Sequence changes in a minibinder against ribosomal protein bL25

The target is the large ribosomal subunit protein bL25 (L25 domain-containing protein) from Eubacteriales.

Target sequence: MLEVFKRDLSQNNKKLRKSGYILGLIYGPNLEQDIPIQIPKTPFLRFVEDNNDLSVDLLLDGHIKKCIITEIQSQPAFEGYMHINFRCIE

Starting binder sequence: NHIPRVPELLLNNILSALEQMASDLKENVPGSEGLLKKIQELYDEIEEVLKKGSGKAEREKVGRLYEAYERIIDEWDEMVEAAEAAQ

Modelled complex:
């Protein structure tokens, strides 16, 4: 299980990265709208080291969302932010 | 085929970013040979890890490789800021 937070839209993407976050998005057929998120880097990297599957449970605002990682992007690459798309399968 | 797992997806994404950074440095930033060397060294290390697969030993390297990638990005940012300040 990986705890994530709604994106702080008041900060730019470079600042979020330097503060220890990876950017992401939760989307899916049962969501009214896409949810921009920020993912704490250290817990995420630990999840990657301990897990080999694209399936992940996200904890957002006290609720568990069962998701699949569908895409990882670096945009823009030279600014070094990374963006992960999670499809909510419920 | 092959269905990529999370470590492979992450590391392949970093490889693509490093390729783009190297291309941009060569085209637009004179005097970037030191950073280009660091990029090539990290690129080669990630390729070695990907070649061996997604075993526990390889997954345990992912955090360090990502942090090395972030240090390259920080050096890139400093180089761009210095170039902009010189204008």
């Amino acid at each position: 299980m990986l705890e994530v937070f709604k994106r702080d839209l008041s900060q730019n993407n470079k600042k979020l990265r330097k503060s220890g976050y990876i950017l992401g998005l939760i989307y899916g057929p049962n969501l009214e709208q896409d949810i921009p998120i920020q993912i704490p880097k250290t817990p995420f990297l630990r999840f990657v080291e301990d897990n080999n599957d694209l399936s992940v449970d996200l904890l957002l605002d006290g609720h568990i969302k069962k998701c699949i990682i569908t895409e990882i992007q670096s945009q823009p690459a030279f600014e070094g932010y990374m963006h992960i798309n999670f499809r909510c399968i419920e | 085929n092959h269905i990529p797992r999370v470590p492979e997806l992450l590391l392949n994404n970093i490889l693509s970013a490093l390729e783009q950074m190297a291309s941009d440095l060569k085209e637009n930033v004179p005097g970037s040979e030191g950073l280009l060397k660091k990029i090539q060294e990290l690129y080669d290390e990630i390729e070695e890890v990907l070649k061996k697969g997604s075993g526990k030993a390889e997954r345990e390297k992912v955090g360090r490789l990502y942090e090395a990638y972030e240090r390259i990005i920080d050096e890139w940012d400093e180089m761009v800021e210095a170039a902009e300040a010189a204008q």

All structures and effects on binding described here are computed predictions, not laboratory measurements.

1. Q: Does W76Y, in the binder's helix 3, weaken or strengthen its grip on the target? A: Neither, the predicted grip is essentially unchanged. W76 rests against target F78, whereas the smaller tyrosine only grazes target P76 and A77. The tryptophan contact appears dispensable, and the starting design remains the parent sequence.

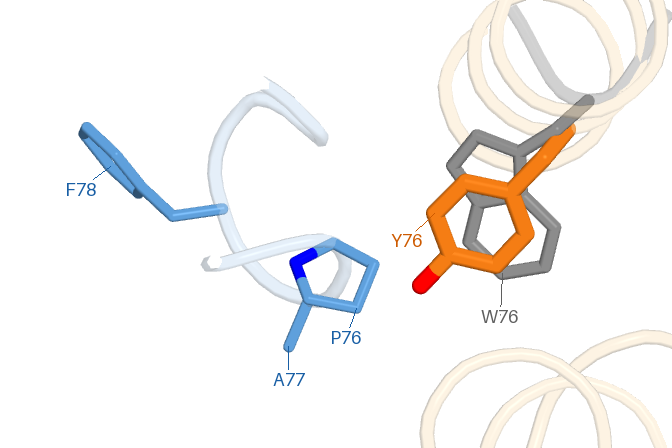
W76Y near target P76, A77 and F78, with the old side chain gray, the new one orange and target residues blue. The close-ups each come from a single predicted structure, whose polar contacts are dashed; the text counts only contacts that most of the models share.

2. Q: What is the expected outcome of N13A, in helix 1, relative to the parent sequence? A: Binding is likely improved. Alanine gives up hydrogen bonds to target S74 and the I72 backbone but still lies against I72 and Q73. Binder A17 and Y69 now reach target S74, suggesting that a smaller side chain allows a closer fit against this strand. N13A is carried forward.

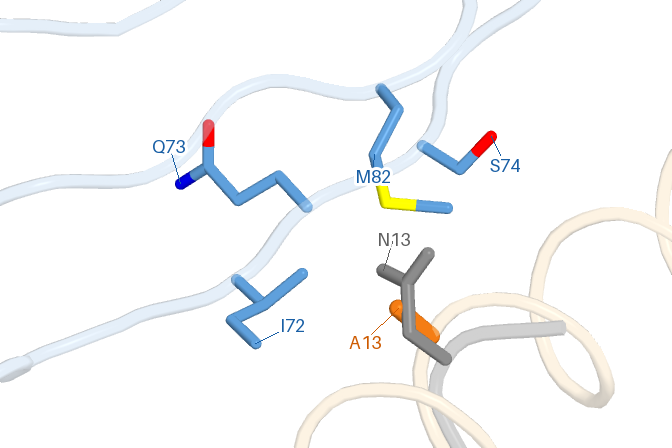
N13A with target I72, Q73, S74 and M82.

3. Q: Can the R59Y variant, changed in helix 3, out-bind the parent sequence? A: No, it is predicted to tie. Arginine touches target E49 and N52 and hydrogen-bonds to the E49 backbone, while tyrosine leans on N51 instead. A new bond from binder R5 to the target N51 backbone may compensate. The change is not kept.

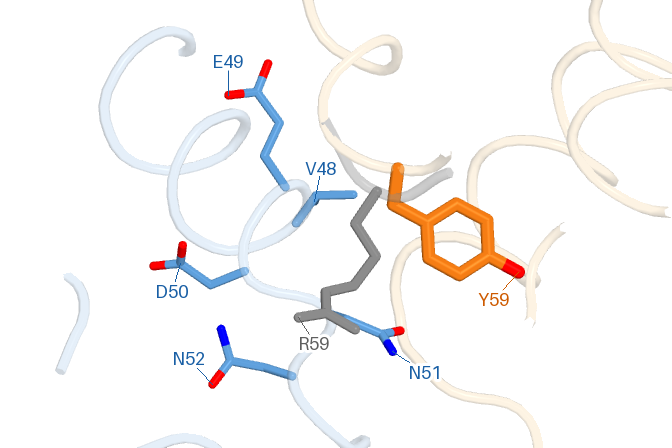
R59Y with target V48 through N52.

4. Q: What do L9Y in helix 1 and I73Y in helix 3 together do to binding? A: They impair predicted binding. Binder Y9 keeps target I72 and adds L54, T70 and E71, and binder Y73 keeps target R17 and Y81 and adds P76. However, binder E70 loses its salt bridge to target R17, and binder Y69 leaves target S74. The rings may displace useful interactions, though neither can be blamed alone. Both are dropped.

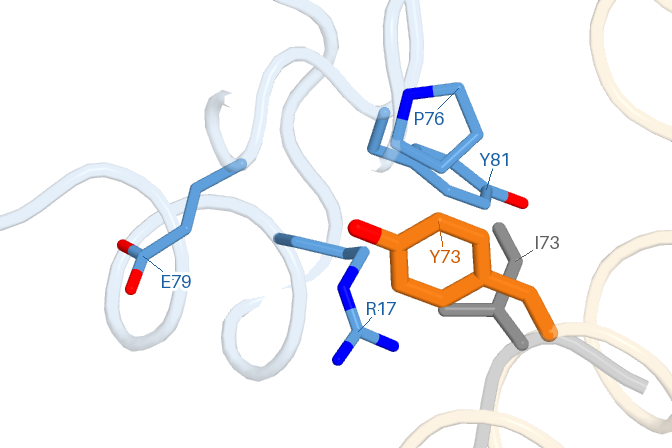
I73Y with target R17, P76, E79 and Y81.

5. Q: What happens to binding in the R59Q variant? A: It likely stays put. Glutamine hydrogen-bonds to target N52 and the backbones of V48, E49 and N51, but binder L10 parts from target F44. Extra polar bonds may gain little where they replace bonds to water. The parent sequence stands.

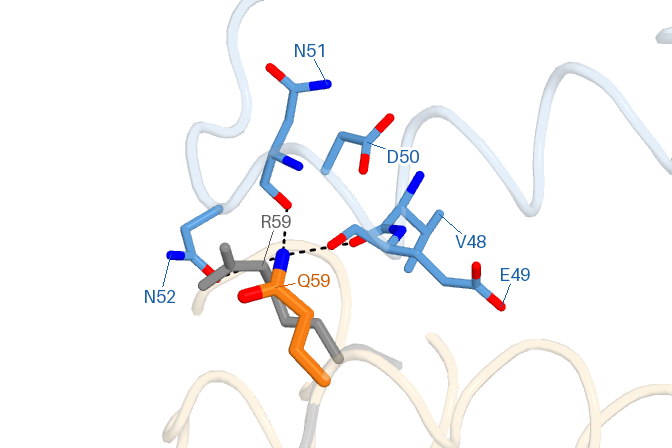
R59Q with target V48 through N52.

6. Q: Does D77M, in helix 3, loosen or tighten the binder's grip? A: Neither, the modelled grip is about the same. A hydrogen bond to target Y81 gives way to methionine lying against target E79, so that bond seems inessential. The change is set aside.

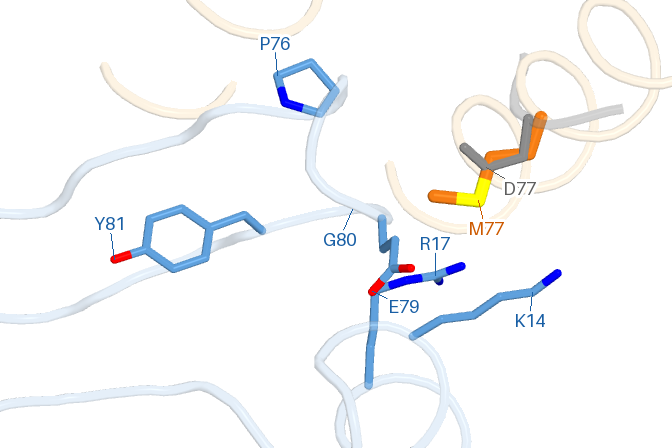
D77M with target residues including E79 and Y81.

7. Q: How is D74Y, in helix 3, expected to compare with the parent sequence? A: Binding is likely impaired. Aspartate forms a salt bridge with target R17, which the neutral tyrosine merely brushes. Losing that charge pair is the probable cost, and D74 stays.

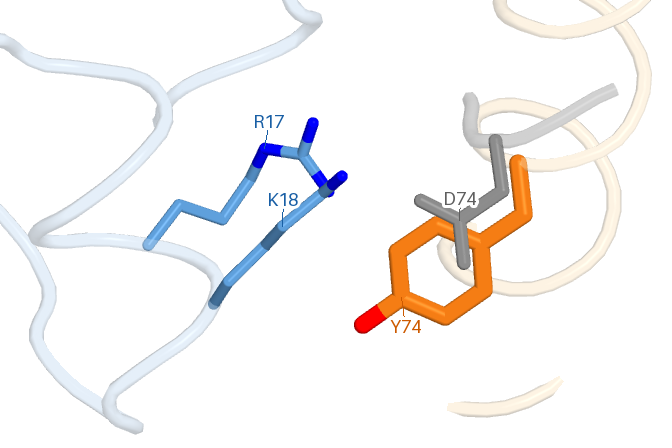
D74Y with target R17 and K18.

8. Q: Can a variant with E70D and D74M, both in helix 3, out-bind the parent sequence? A: No, it is predicted to fall short. The shorter D70 holds its salt bridge to target K41 but loses R17, and binder M74 finds no lasting partner. Neither position now pairs with target R17, which plausibly explains the decline. Both changes are discarded.

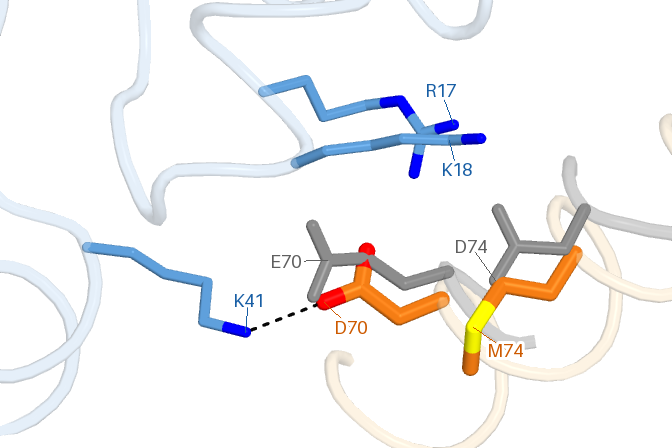
E70D and D74M with target R17, K18 and K41.

9. Q: What does I73D do to binding? A: It leaves predicted binding unchanged. Isoleucine sits against target R17 and Y81, whereas aspartate forms a salt bridge with R17. The new charge pair may roughly repay the lost nonpolar contact. The parent sequence keeps I73.

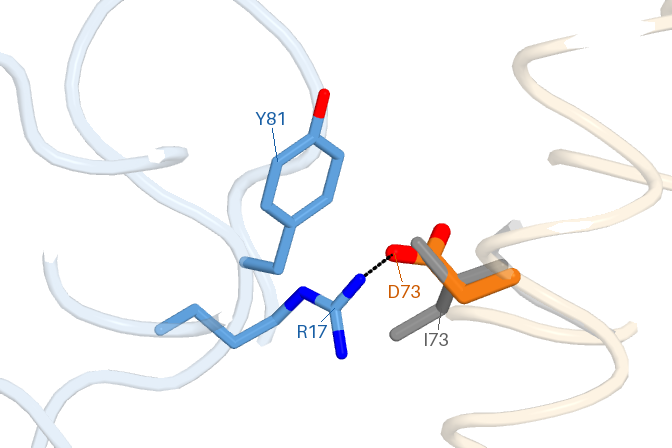
I73D with target R17 and Y81.

10. Q: What happens to binding with A17G, in helix 1? A: It likely goes up. Glycine only skims target S74 and P76, where alanine rested, but binder Q20 gains a hydrogen bond to the target S74 backbone and binder Y69 meets target M82. Removing the methyl group may let these neighbours settle in, outweighing glycine's usual cost to a helix. A17G joins N13A in the parent sequence.

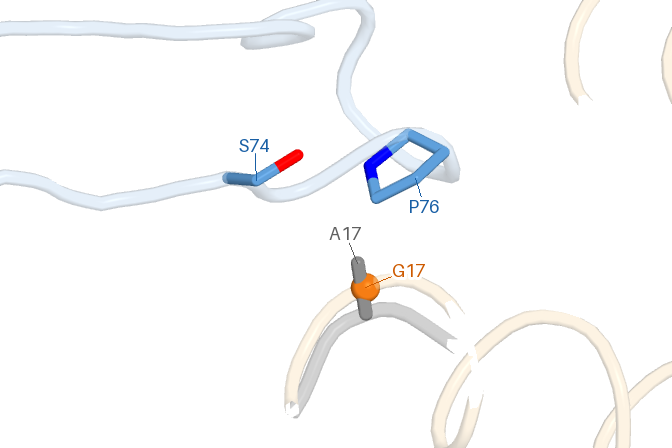
A17G with target S74 and P76.

11. Q: Do E67D and E81A, in helix 3, weaken or strengthen the grip? A: Neither, the computed grip is essentially unchanged. Binder D67 preserves the salt bridge to target K41, and binder A81 loses only a glancing contact with target K14. Little of value seems to move, and neither change is kept.

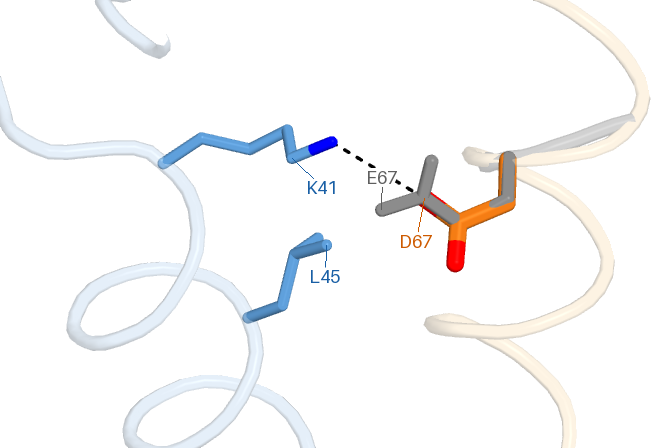
E67D with target K41 and L45.

12. Q: What is the expected outcome of P7L with L10F, in helix 1? A: Binding is likely comparable to the parent sequence. Binder L7 touches target V48 as proline did. Binder F10 retains target F44 and M82 and trades I72 for L45 and V48. This hydrophobic patch seems to accept the larger pair without rewarding it, so the parent sequence stands.

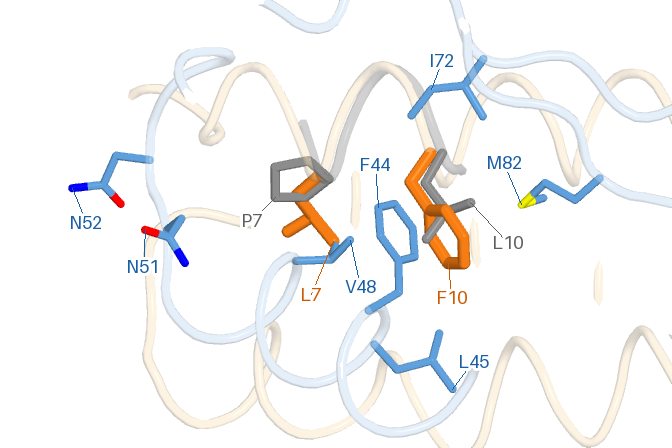
P7L and L10F with target residues including F44, L45, V48, I72 and M82.

13. Q: Can the E60K variant, changed in helix 3, out-bind the parent sequence? A: No, the prediction is a tie. Lysine makes fuller contact with target E49 than glutamate does, but no salt bridge appears, which may be why reversing the charge earns nothing. E60 stays.

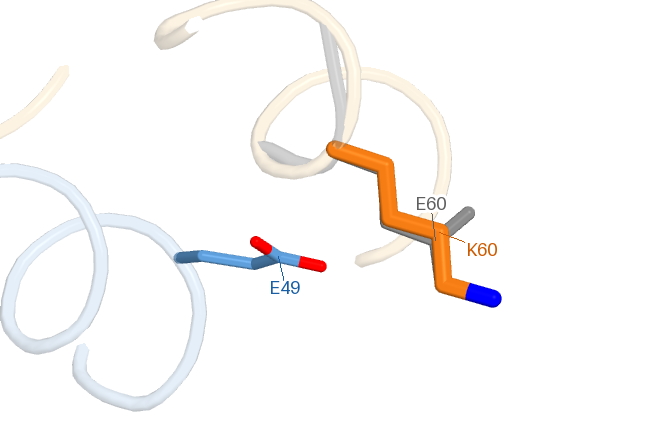
E60K with target E49.

14. Q: What does L9Q do to binding? A: It leaves modelled binding unchanged. Leucine lies against target L54 and I72. Glutamine gives up L54 but stays on I72 and hydrogen-bonds to its backbone, apparently an even trade. The change is not adopted.

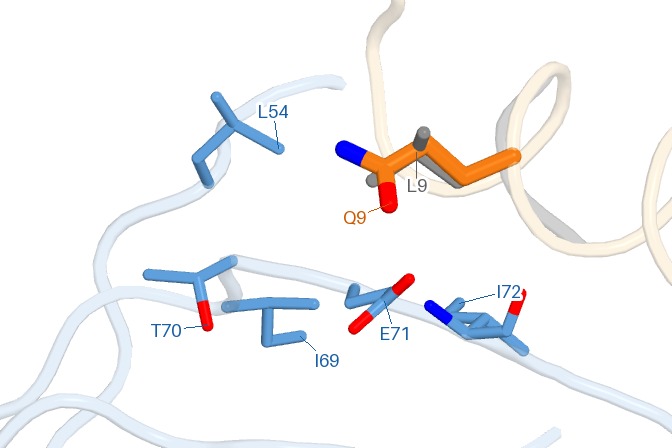
L9Q with target L54 and I69 through I72.

15. Q: What happens to binding when P7S and W76Y are combined? A: It likely goes up. Serine has only faint contact with target V48, where proline rested, and tyrosine keeps target A77 while releasing P76. Binder Q20 shifts its hydrogen bond from the target S74 backbone to that of A77 and nestles against A77 and F78, which may explain the gain. W76Y tied in step 1 on an earlier parent and P7S is untested alone, so neither earns sole credit. Both are carried forward.

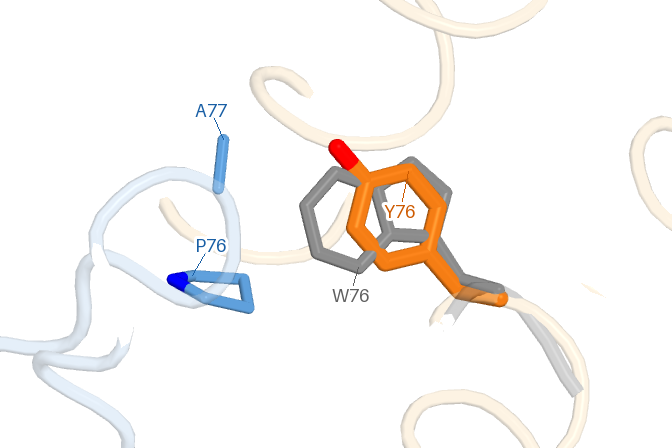
W76Y with target P76 and A77.

16. Q: How are V6K in helix 1 and D74E in helix 3 expected to fare together? A: Binding is likely impaired. Lysine keeps valine's contacts with target F47 and V48 and adds hydrogen bonds to the target backbone around N52. Binder E74, however, loses aspartate's salt bridges to target R17 and K18. That loss is a plausible cause, given step 7, though a charge at the hydrophobic patch may also hurt. Both are dropped.

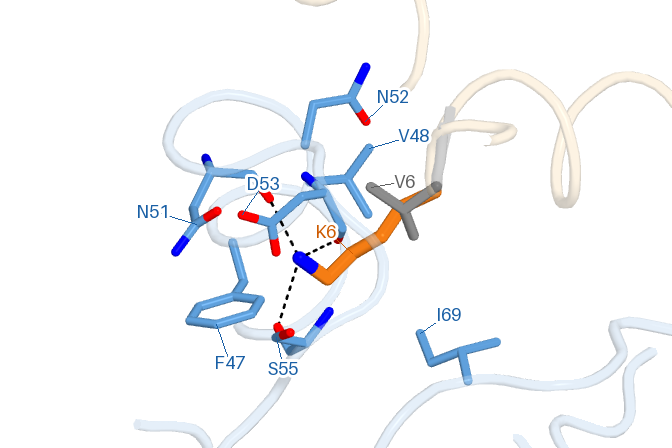
V6K with target residues including F47, V48, N52 and D53.

17. Q: Can E60K with E70D out-bind the parent sequence? A: No, the pair is predicted to tie. Binder K60 relieves a like-charge approach to target E49, and binder D70 here bridges both target R17 and K41. This tolerance hints that D74M mattered more in step 8, although the parent differed. Neither change is kept.

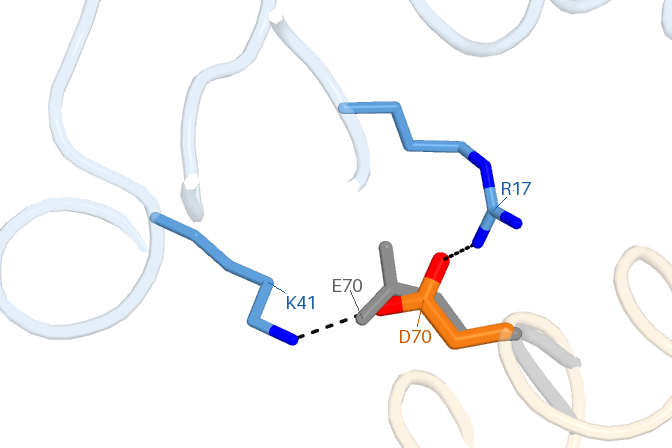
E70D with target R17 and K41.

The best design comes from step 15. It carries P7S, N13A, A17G and W76Y and is predicted to bind far better than the start.

Final binder sequence: NHIPRVSELLLNAILSGLEQMASDLKENVPGSEGLLKKIQELYDEIEEVLKKGSGKAEREKVGRLYEAYERIIDEYDEMVEAAEAAQ

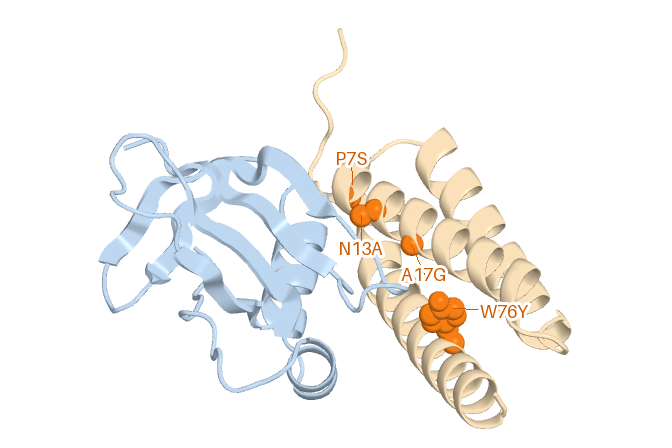
The final complex, with the target pale blue, the binder pale orange and side chains that differ from the start as orange spheres.

The predictions favor a binder whose helix 3 presents acids to the target's basic residues: binder D74 to target R17 and K18, binder E70 to target R17 and K41, and binder E67 to target K41. Aspartate looks safest at 74, since every variant replacing it fares worse, although only D74Y is tested alone. Binder V6, L10, V62 and Y66 supply hydrophobic cover for the target surface around F44, L45, V48 and M82.

They also favor small side chains at binder positions 13 and 17, facing target I72 through P76, and S7 together with Y76, while positions 59, 60 and 77 tolerate the substitutions tried. They argue against paired tyrosines at 9 and 73, and more broadly against adding contacts at the expense of the salt bridges to target R17.